# Fitting a nanobody to a Methylorubrum endonuclease

A tryptophan sits in a loop of this Methylorubrum endonuclease, offering a broad aromatic face to a binding partner. Around it lie nonpolar helical side chains and a strand bearing a glutamate. Our binder is a 126-residue nanobody.

Target sequence: MICAVYLLAHKRDGTLYLGVTKDLSRRIWEHKTKAAPGFSARYAVDRLVWYEVYDRIDEAIAPEKALKKWRRAWKVALIEAMNPDWSDLYERLNA

Starting nanobody: EVQLQASGGGLVQAGGSLRLSCAASGRPLIAYSTAWFRQAPGKEREFVTAITPIEGRTSYTDSVKGRFTISRDNAKNTVYLEMNSLKPEDTAVYYCATPREYVSSNRILESNFAYWGQGTQVTVSS

Computed backbone of the complex, before any changes:
């Protein structure tokens, strides 16, 4: 299981969703199948465009709080630093 | 193109203070690790301090702990090094650097930097 902070997008430069989870692969699957309630299901935001792995979920609290307060432009810059093509990274998790 | 510009060096008396700046263009420093290195005459370049992307975790080489502070101003795309209680052995050219590619914020990076600013001279007299 992978603890992570992550960003989903609808498409390149589209609507973003910030999440944190103890099991990244399961959580993204829940977003894609709409088993995850709320914003991502409502707006079909299910492309994994960025994530950061942590050994423990409590280590993800500070970075998640920081990202919640970031300007959109800074989140976009972070995505493009890791994933300039805004590719769906979900397939890499399962490889 | 990624460019880094280090500035703020000078001559100070032992016990004095300086603040170095590393301004970046072509790259948002909030999304990359940034580090300070220094090189004294006749010595190899050595790691001084680094700050991670996102939450800004920091690491310091032992000889500067408690005296130096790294910080980042995200709006200005600038990293700072505040140096206090300076000693003659801190005399060196100081460089800032970022890695070629994104590196995870959950690890402090002390090597494998690719983009380097021009150095700024710090001289500490006794």
């Amino acid at each position: 299981m992978i603890c992570a902070v992550y960003l989903l997008a609808h498409k390149r430069d589209g609507t973003l969703y910030l999440g944190v989870t103890k099991d990244l692969s399961r959580r993204i699957w829940e977003h894609k199948t709409k088993a995850a309630p709320g914003f991502s299901a409502r707006y079909a935001v299910d492309r994994l465009v960025w994530y950061e792995v942590y050994d423990r979920i409590d280590e993800a609290i500070a970075p998640e709080k920081a990202l919640k307060k970031w300007r959109r432009a800074w989140k976009v810059a972070l995505i493009e630093a890791m994933n300039p093509d805004w590719s769906d990274l979900y397939e890499r998790l399962n490889a | 193109e990624v460019q880094l510009q280090a500035s703020g060096g000078g001559l100070v008396q032992a016990g004095g203070s300086l603040r170095l700046s590393c301004a970046a263009s072509g790259r948002p420093l909030i999304a990359y690790s940034t580090a300070w290195f220094r090189q004294a005459p006749g010595k190899e370049r050595e790691f001084v301090t680094a700050i991670t992307p996102i939450e800004g975790r920091t690491s310091y080489t032992d000889s500067v702990k408690g005296r130096f502070t790294i910080s980042r101003d995200n709006a200005k795309n600038t990293v700072y090094l505040e140096m206090n209680s300076l000693k003659p052995e801190d005399t060196a050219v100081y460089y800032c650097a970022t890695p070629r590619e994104y590196v995870s914020s959950n690890r402090i990076l002390e090597s494998n930097f690719a983009y380097w600013g021009q150095g700024t001279q710090v001289t500490v007299s006794s």

Every structure and outcome here comes from computation, and none has been measured. Numbering is sequential along each chain, not an antibody scheme.

That tryptophan is the target's W70. The nanobody meets it with I30 from CDR1 and I54 from CDR2, while CDR3 hydrogen-bonds to the target's E52 and V53. Each design makes substitutions in the parent sequence, the best nanobody so far, and is compared with it.

## 1. I54N and S105N

Q: What happens with asparagine at both 54 and 105?

A: Predicted binding is greatly reduced, and no reliable pose emerges. In the parent, I54 nestles against target W50, P63, L67, W70 and L78, and S105 makes a backbone hydrogen bond with target E52. A polar amide probably suits I54's greasy surroundings poorly, though either substitution could contribute.

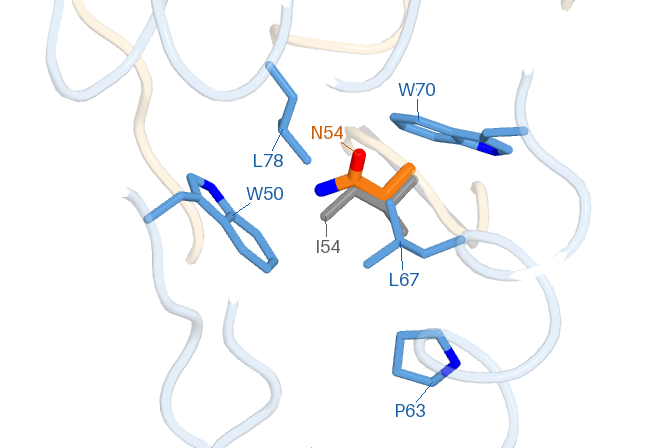
I54N overlaid on the parent's pose near target W50, P63, L67, W70 and L78, with the old side chain gray, the new one orange and target residues blue. In every panel, a dashed line is a polar contact in that particular model; only those that persist from model to model count as bonds in the text.

## 2. Y32R, E55D and S105R

Q: How do charged replacements across all three CDRs fare?

A: This design is expected to be a weaker binder, and its placement is uncertain. Y32 in CDR1 normally rests on target A81, and E55 in CDR2 on target P63. Arginine at 105 might seem a partner for target E52, but no salt bridge can be inferred without a dependable pose.

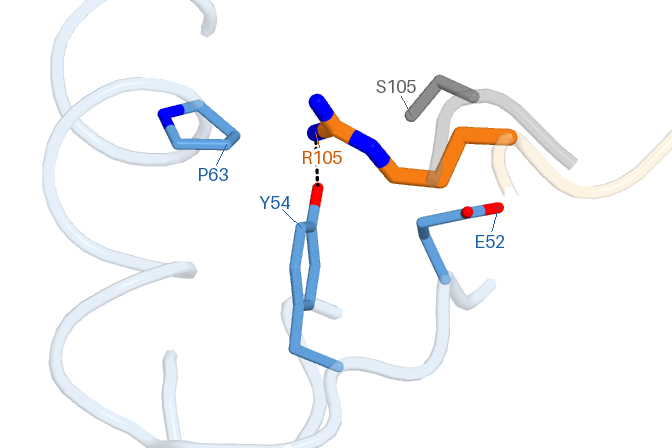
S105R with target E52, Y54 and P63.

## 3. A31Q and E55M

Q: What do longer, flexible side chains at 31 and 55 do?

A: The pair is predicted to be strongly deleterious. The parent's A31 touches target L78 and its E55 touches target P63, but the new design has no trustworthy pose. Glutamine may be too long and polar for the spot beside that leucine.

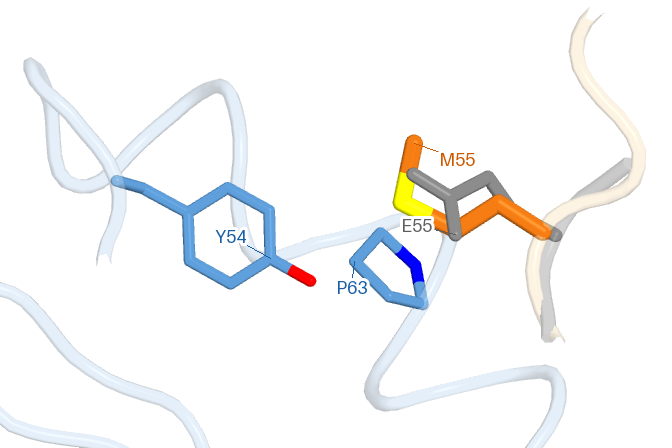
E55M overlaid on the parent's pose near target Y54 and P63.

## 4. S104D, S105G and N106L

Q: What follows from rewriting three consecutive CDR3 residues?

A: Predicted binding falls sharply, and the model cannot settle on a pose. All three original residues hydrogen-bond to target E52, and N106 also bonds to the backbone of target V53. Aspartate may repel the glutamate, glycine may loosen the loop, and leucine's side chain cannot hydrogen-bond.

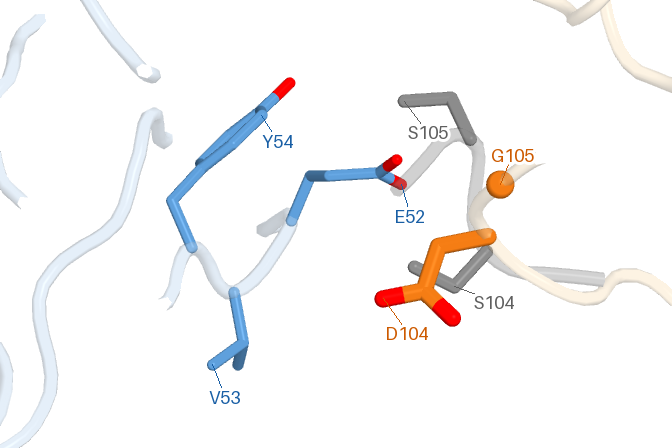
S104D and S105G with target E52, V53 and Y54.

## 5. P28V and I54Y

Q: How does valine at 28 work alongside tyrosine at 54?

A: A much weaker binder is expected, with no convincing pose. P28 in CDR1 lies against target A77 in the parent. Tyrosine may be too bulky for the space I54 fills, although losing the proline could also matter.

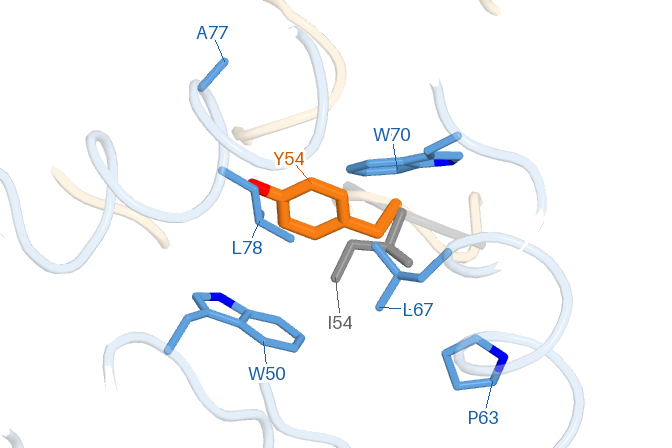
I54Y overlaid on the parent's pose near target W50, P63, L67, W70, A77 and L78.

## 6. A31V and S104P

Q: What about valine in CDR1 and proline in CDR3?

A: Predicted binding is improved, and this becomes the parent sequence. Where A31 reached only target L78, V31 also meets target W70 and A77. P104 gives up serine's hydrogen bond and merely grazes target E52, but may stiffen the loop. Either substitution could account for the gain.

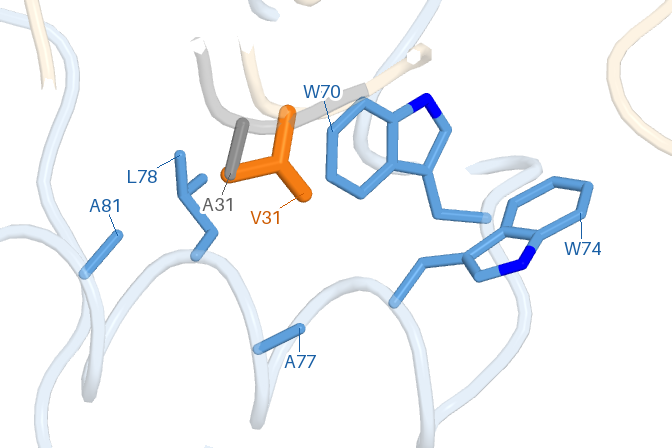
A31V with target W70, W74, A77, L78 and A81.

## 7. V31A and N112Q

Q: What if alanine returns to 31 while CDR3 takes glutamine at 112?

A: The combination is predicted to be about neutral, so the parent stays. A31 loses target W70 and A77, and neither residue at 112 holds a lasting contact. The nanobody's Y102 gains a hydrogen bond to target W50 but leaves target L78. Valine's extra packing therefore looks dispensable, hinting that P104 mattered in design 6, unless N112Q compensates.

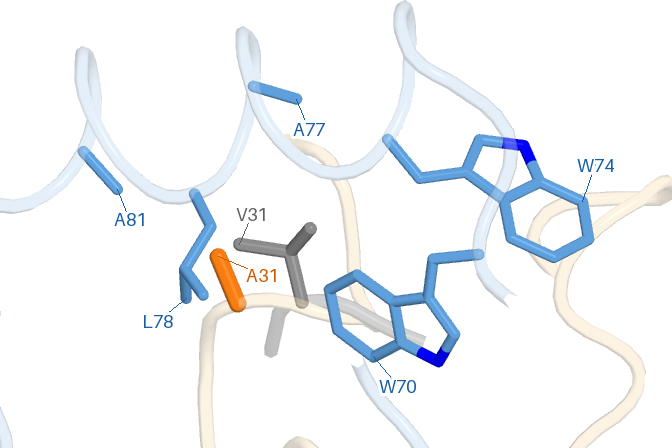
V31A with target W70, W74, A77, L78 and A81.

## 8. E55V and S111G

Q: How do valine in CDR2 and glycine in CDR3 fare?

A: This design is expected to be a stronger binder, and both substitutions carry forward. V55 covers target A62 and P63, just as E55 does in the parent, plausibly a better job for a compact, uncharged side chain. Position 111 stays off the target, while the nanobody's N106 gains packing against target Y54. The two effects cannot be separated.

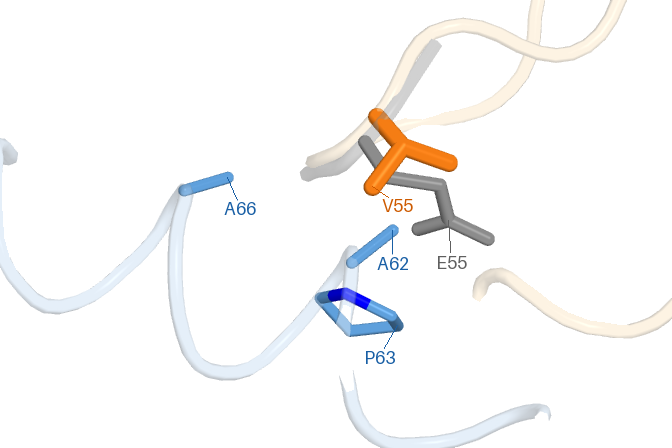
E55V with target A62, P63 and A66.

## 9. R57H and Y102F

Q: What comes of histidine at 57 and removing the hydroxyl at 102?

A: Predicted binding is greatly reduced. F102 still touches target L78 and A81, but loses tyrosine's hydrogen bond to target E52 and its packing on target M82. In CDR2, H57 drops a marginal contact with target E59. The missing hydroxyl is the likelier cause, though it is not tested alone.

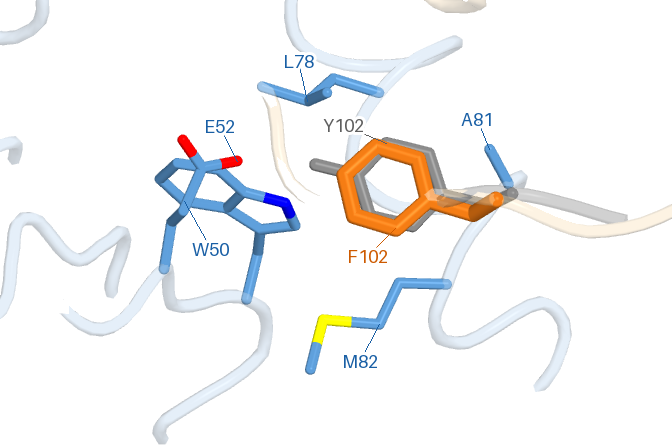
Y102F with target W50, E52, L78, A81 and M82.

## 10. I30F and I54D

Q: What happens when two isoleucines become phenylalanine and aspartate?

A: The substitutions are predicted to be highly deleterious together, leaving the pose unresolved. I30 ordinarily leans on target W70 and W74, where a ring might crowd. Aspartate would bring a charge into I54's nonpolar surroundings, which is usually costly.

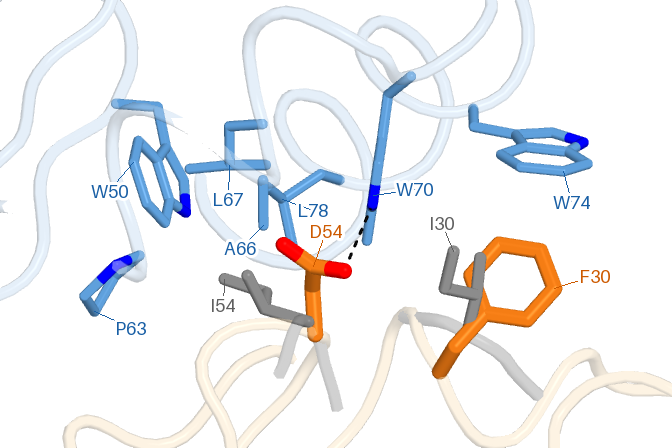
I54D and I30F with target W50, P63, A66, L67, W70, W74 and L78.

## 11. I30L, Y32M and I54L

Q: What is the effect of three hydrophobic replacements?

A: A far weaker binder is expected, and it cannot be placed reliably. Leucine matches isoleucine in size but branches farther from the backbone, so shape may matter around target W70. Methionine also removes the ring that rests on target A81.

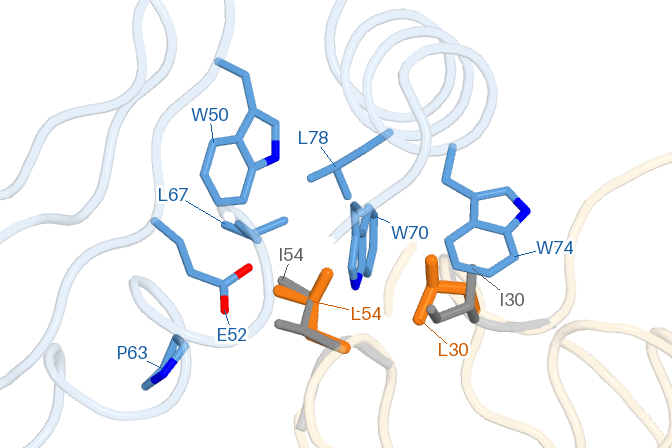
I54L and I30L overlaid on the parent's pose near target W50, E52, P63, L67, W70, W74 and L78.

## 12. P28W, I54T and Y102I

Q: How does the nanobody respond to one substitution in each CDR?

A: Predicted binding drops steeply. W28 contacts target W74 instead of A77. The smaller T54 keeps target P63 and W70 but loses W50 and L67, while I102 loses target E52 and M82. The nanobody's Y32 and N106 also shed contacts, suggesting a broadly loosened interface.

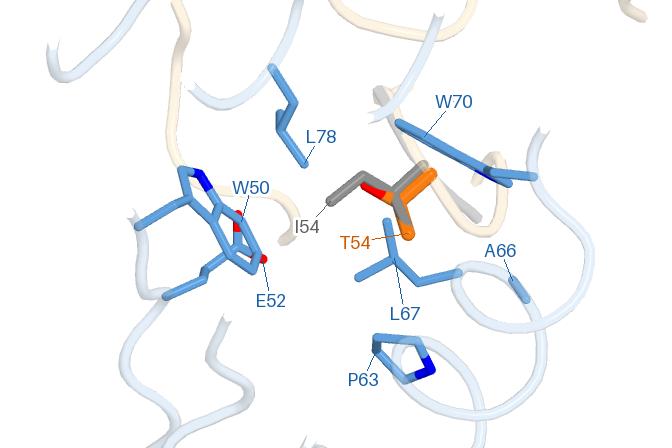
I54T with target W50, E52, P63, A66, L67, W70 and L78.

## 13. I54F and N106L

Q: What do phenylalanine at 54 and leucine at 106 bring?

A: The design is expected to bind much more weakly. F54 picks up target E52 and L78 but loses P63, and the nanobody's Y102 slips off target M82. L106 still touches target Y54, without the hydrogen bond to the backbone of target V53. Added nonpolar bulk apparently fails to offset these losses.

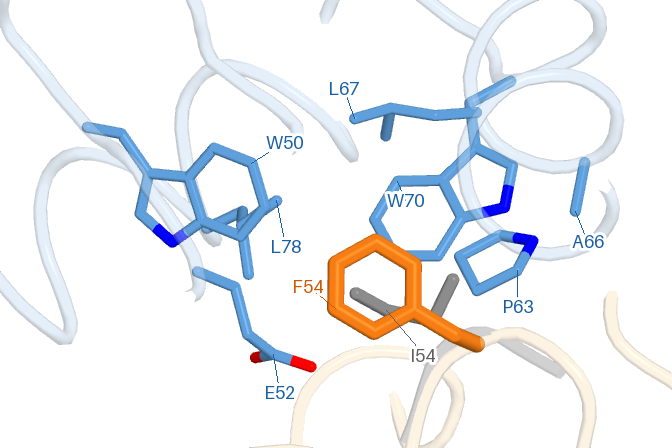
I54F with target W50, E52, P63, A66, L67, W70 and L78.

## 14. V31L and Y32I

Q: What happens with leucine and isoleucine side by side in CDR1?

A: This pair is predicted to be strongly deleterious, with no dependable pose. Leucine may overfill V31's space among target W70, A77 and L78, and isoleucine may not reproduce the contact of Y32 with target A81.

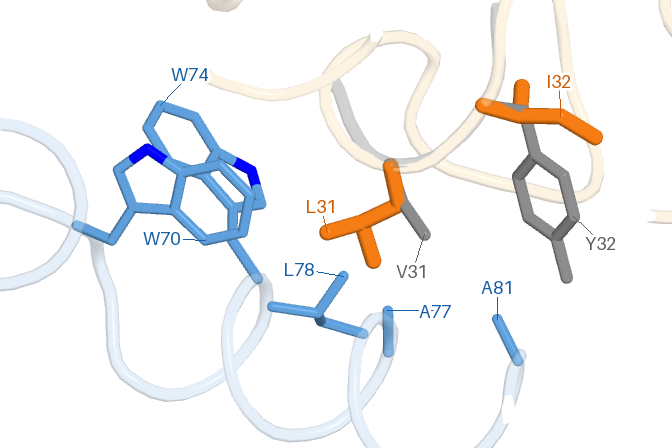
V31L and Y32I overlaid on the parent's pose near target W70, W74, A77, L78 and A81.

## 15. Y102Q and N106T

Q: How do different polar side chains perform in CDR3?

A: Predicted binding is reduced. Q102 touches target A81 and forms a backbone-to-backbone hydrogen bond with it, but loses target E52, L78 and M82. T106 lies against target E52 and Y54 without bonding to V53. Polarity alone seems insufficient without the original reach and shape.

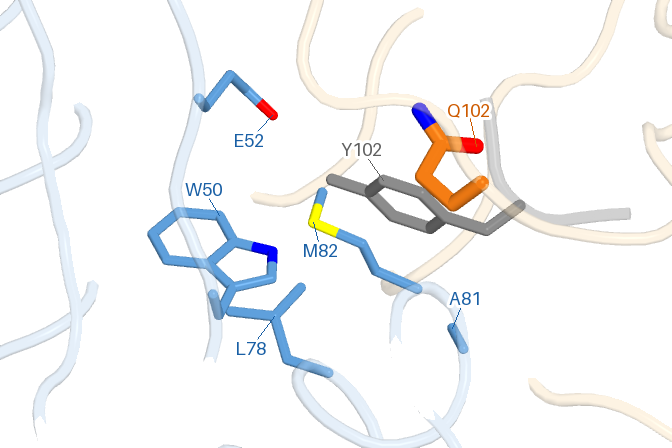
Y102Q with target W50, E52, L78, A81 and M82.

## 16. P28T, S33A and A114G

Q: What do small replacements in CDR1 and CDR3 do?

A: The trio is predicted to be beneficial and is kept. T28 touches target A77 as proline did, and positions 33 and 114 make no persistent target contact before or after. The nanobody's Y102 switches its hydrogen bond from target E52 to W50. These contacts do not clearly explain the gain.

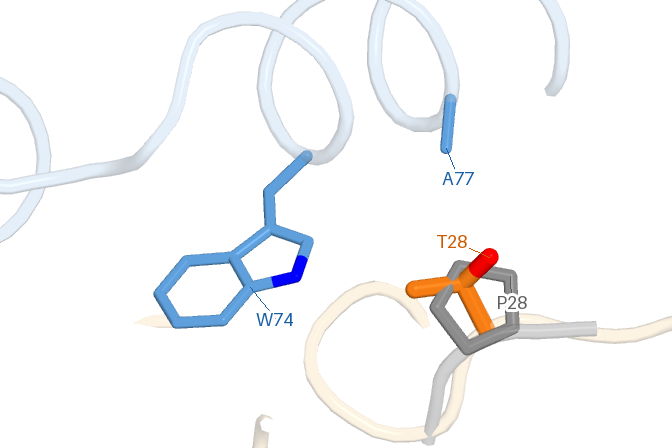
P28T with target W74 and A77.

## The resulting nanobody

Design 16 is the best overall, carrying P28T, A31V, S33A, E55V, S104P, S111G and A114G. Its interface is modelled with confidence, and its predicted binding is far stronger than the starting nanobody's.

Final sequence: EVQLQASGGGLVQAGGSLRLSCAASGRTLIVYATAWFRQAPGKEREFVTAITPIVGRTSYTDSVKGRFTISRDNAKNTVYLEMNSLKPEDTAVYYCATPREYVPSNRILEGNFGYWGQGTQVTVSS

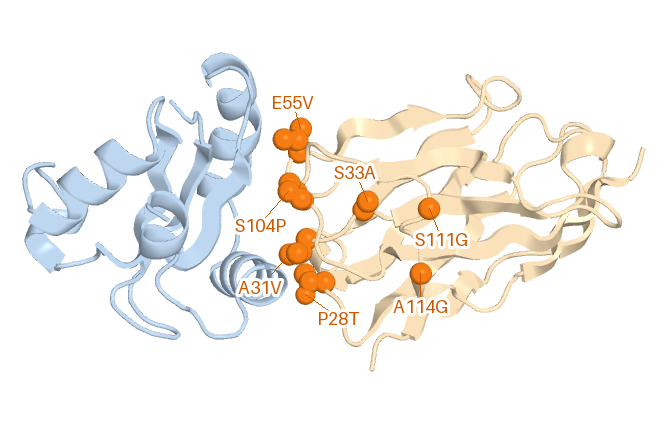
The final complex, with the target pale blue, the nanobody pale orange and side chains that differ from the start as orange spheres.

## What this target wants

The predictions favor closely fitted nonpolar side chains around target W70. Keep I54 against target W50, P63, L67, W70 and L78, and I30 against target W70 and W74. Every design replacing either is predicted to be much weaker, though always with other substitutions present.

Nearby, they favor alanine or valine at 31, valine at 55 over target A62 and P63, and Y32 on target A81. Threonine or proline suits position 28.

In CDR3, they favor Y102, whose ring packs on target A81 and M82 while its hydroxyl can reach target W50 or E52. Proline fits at 104, with S105 hydrogen-bonding to target E52 and N106 to the backbone of target V53.

The predictions argue against charge, polarity or aromatic bulk at 54, longer side chains at 31, and giving up the hydrogen-bonding groups of Y102 and N106.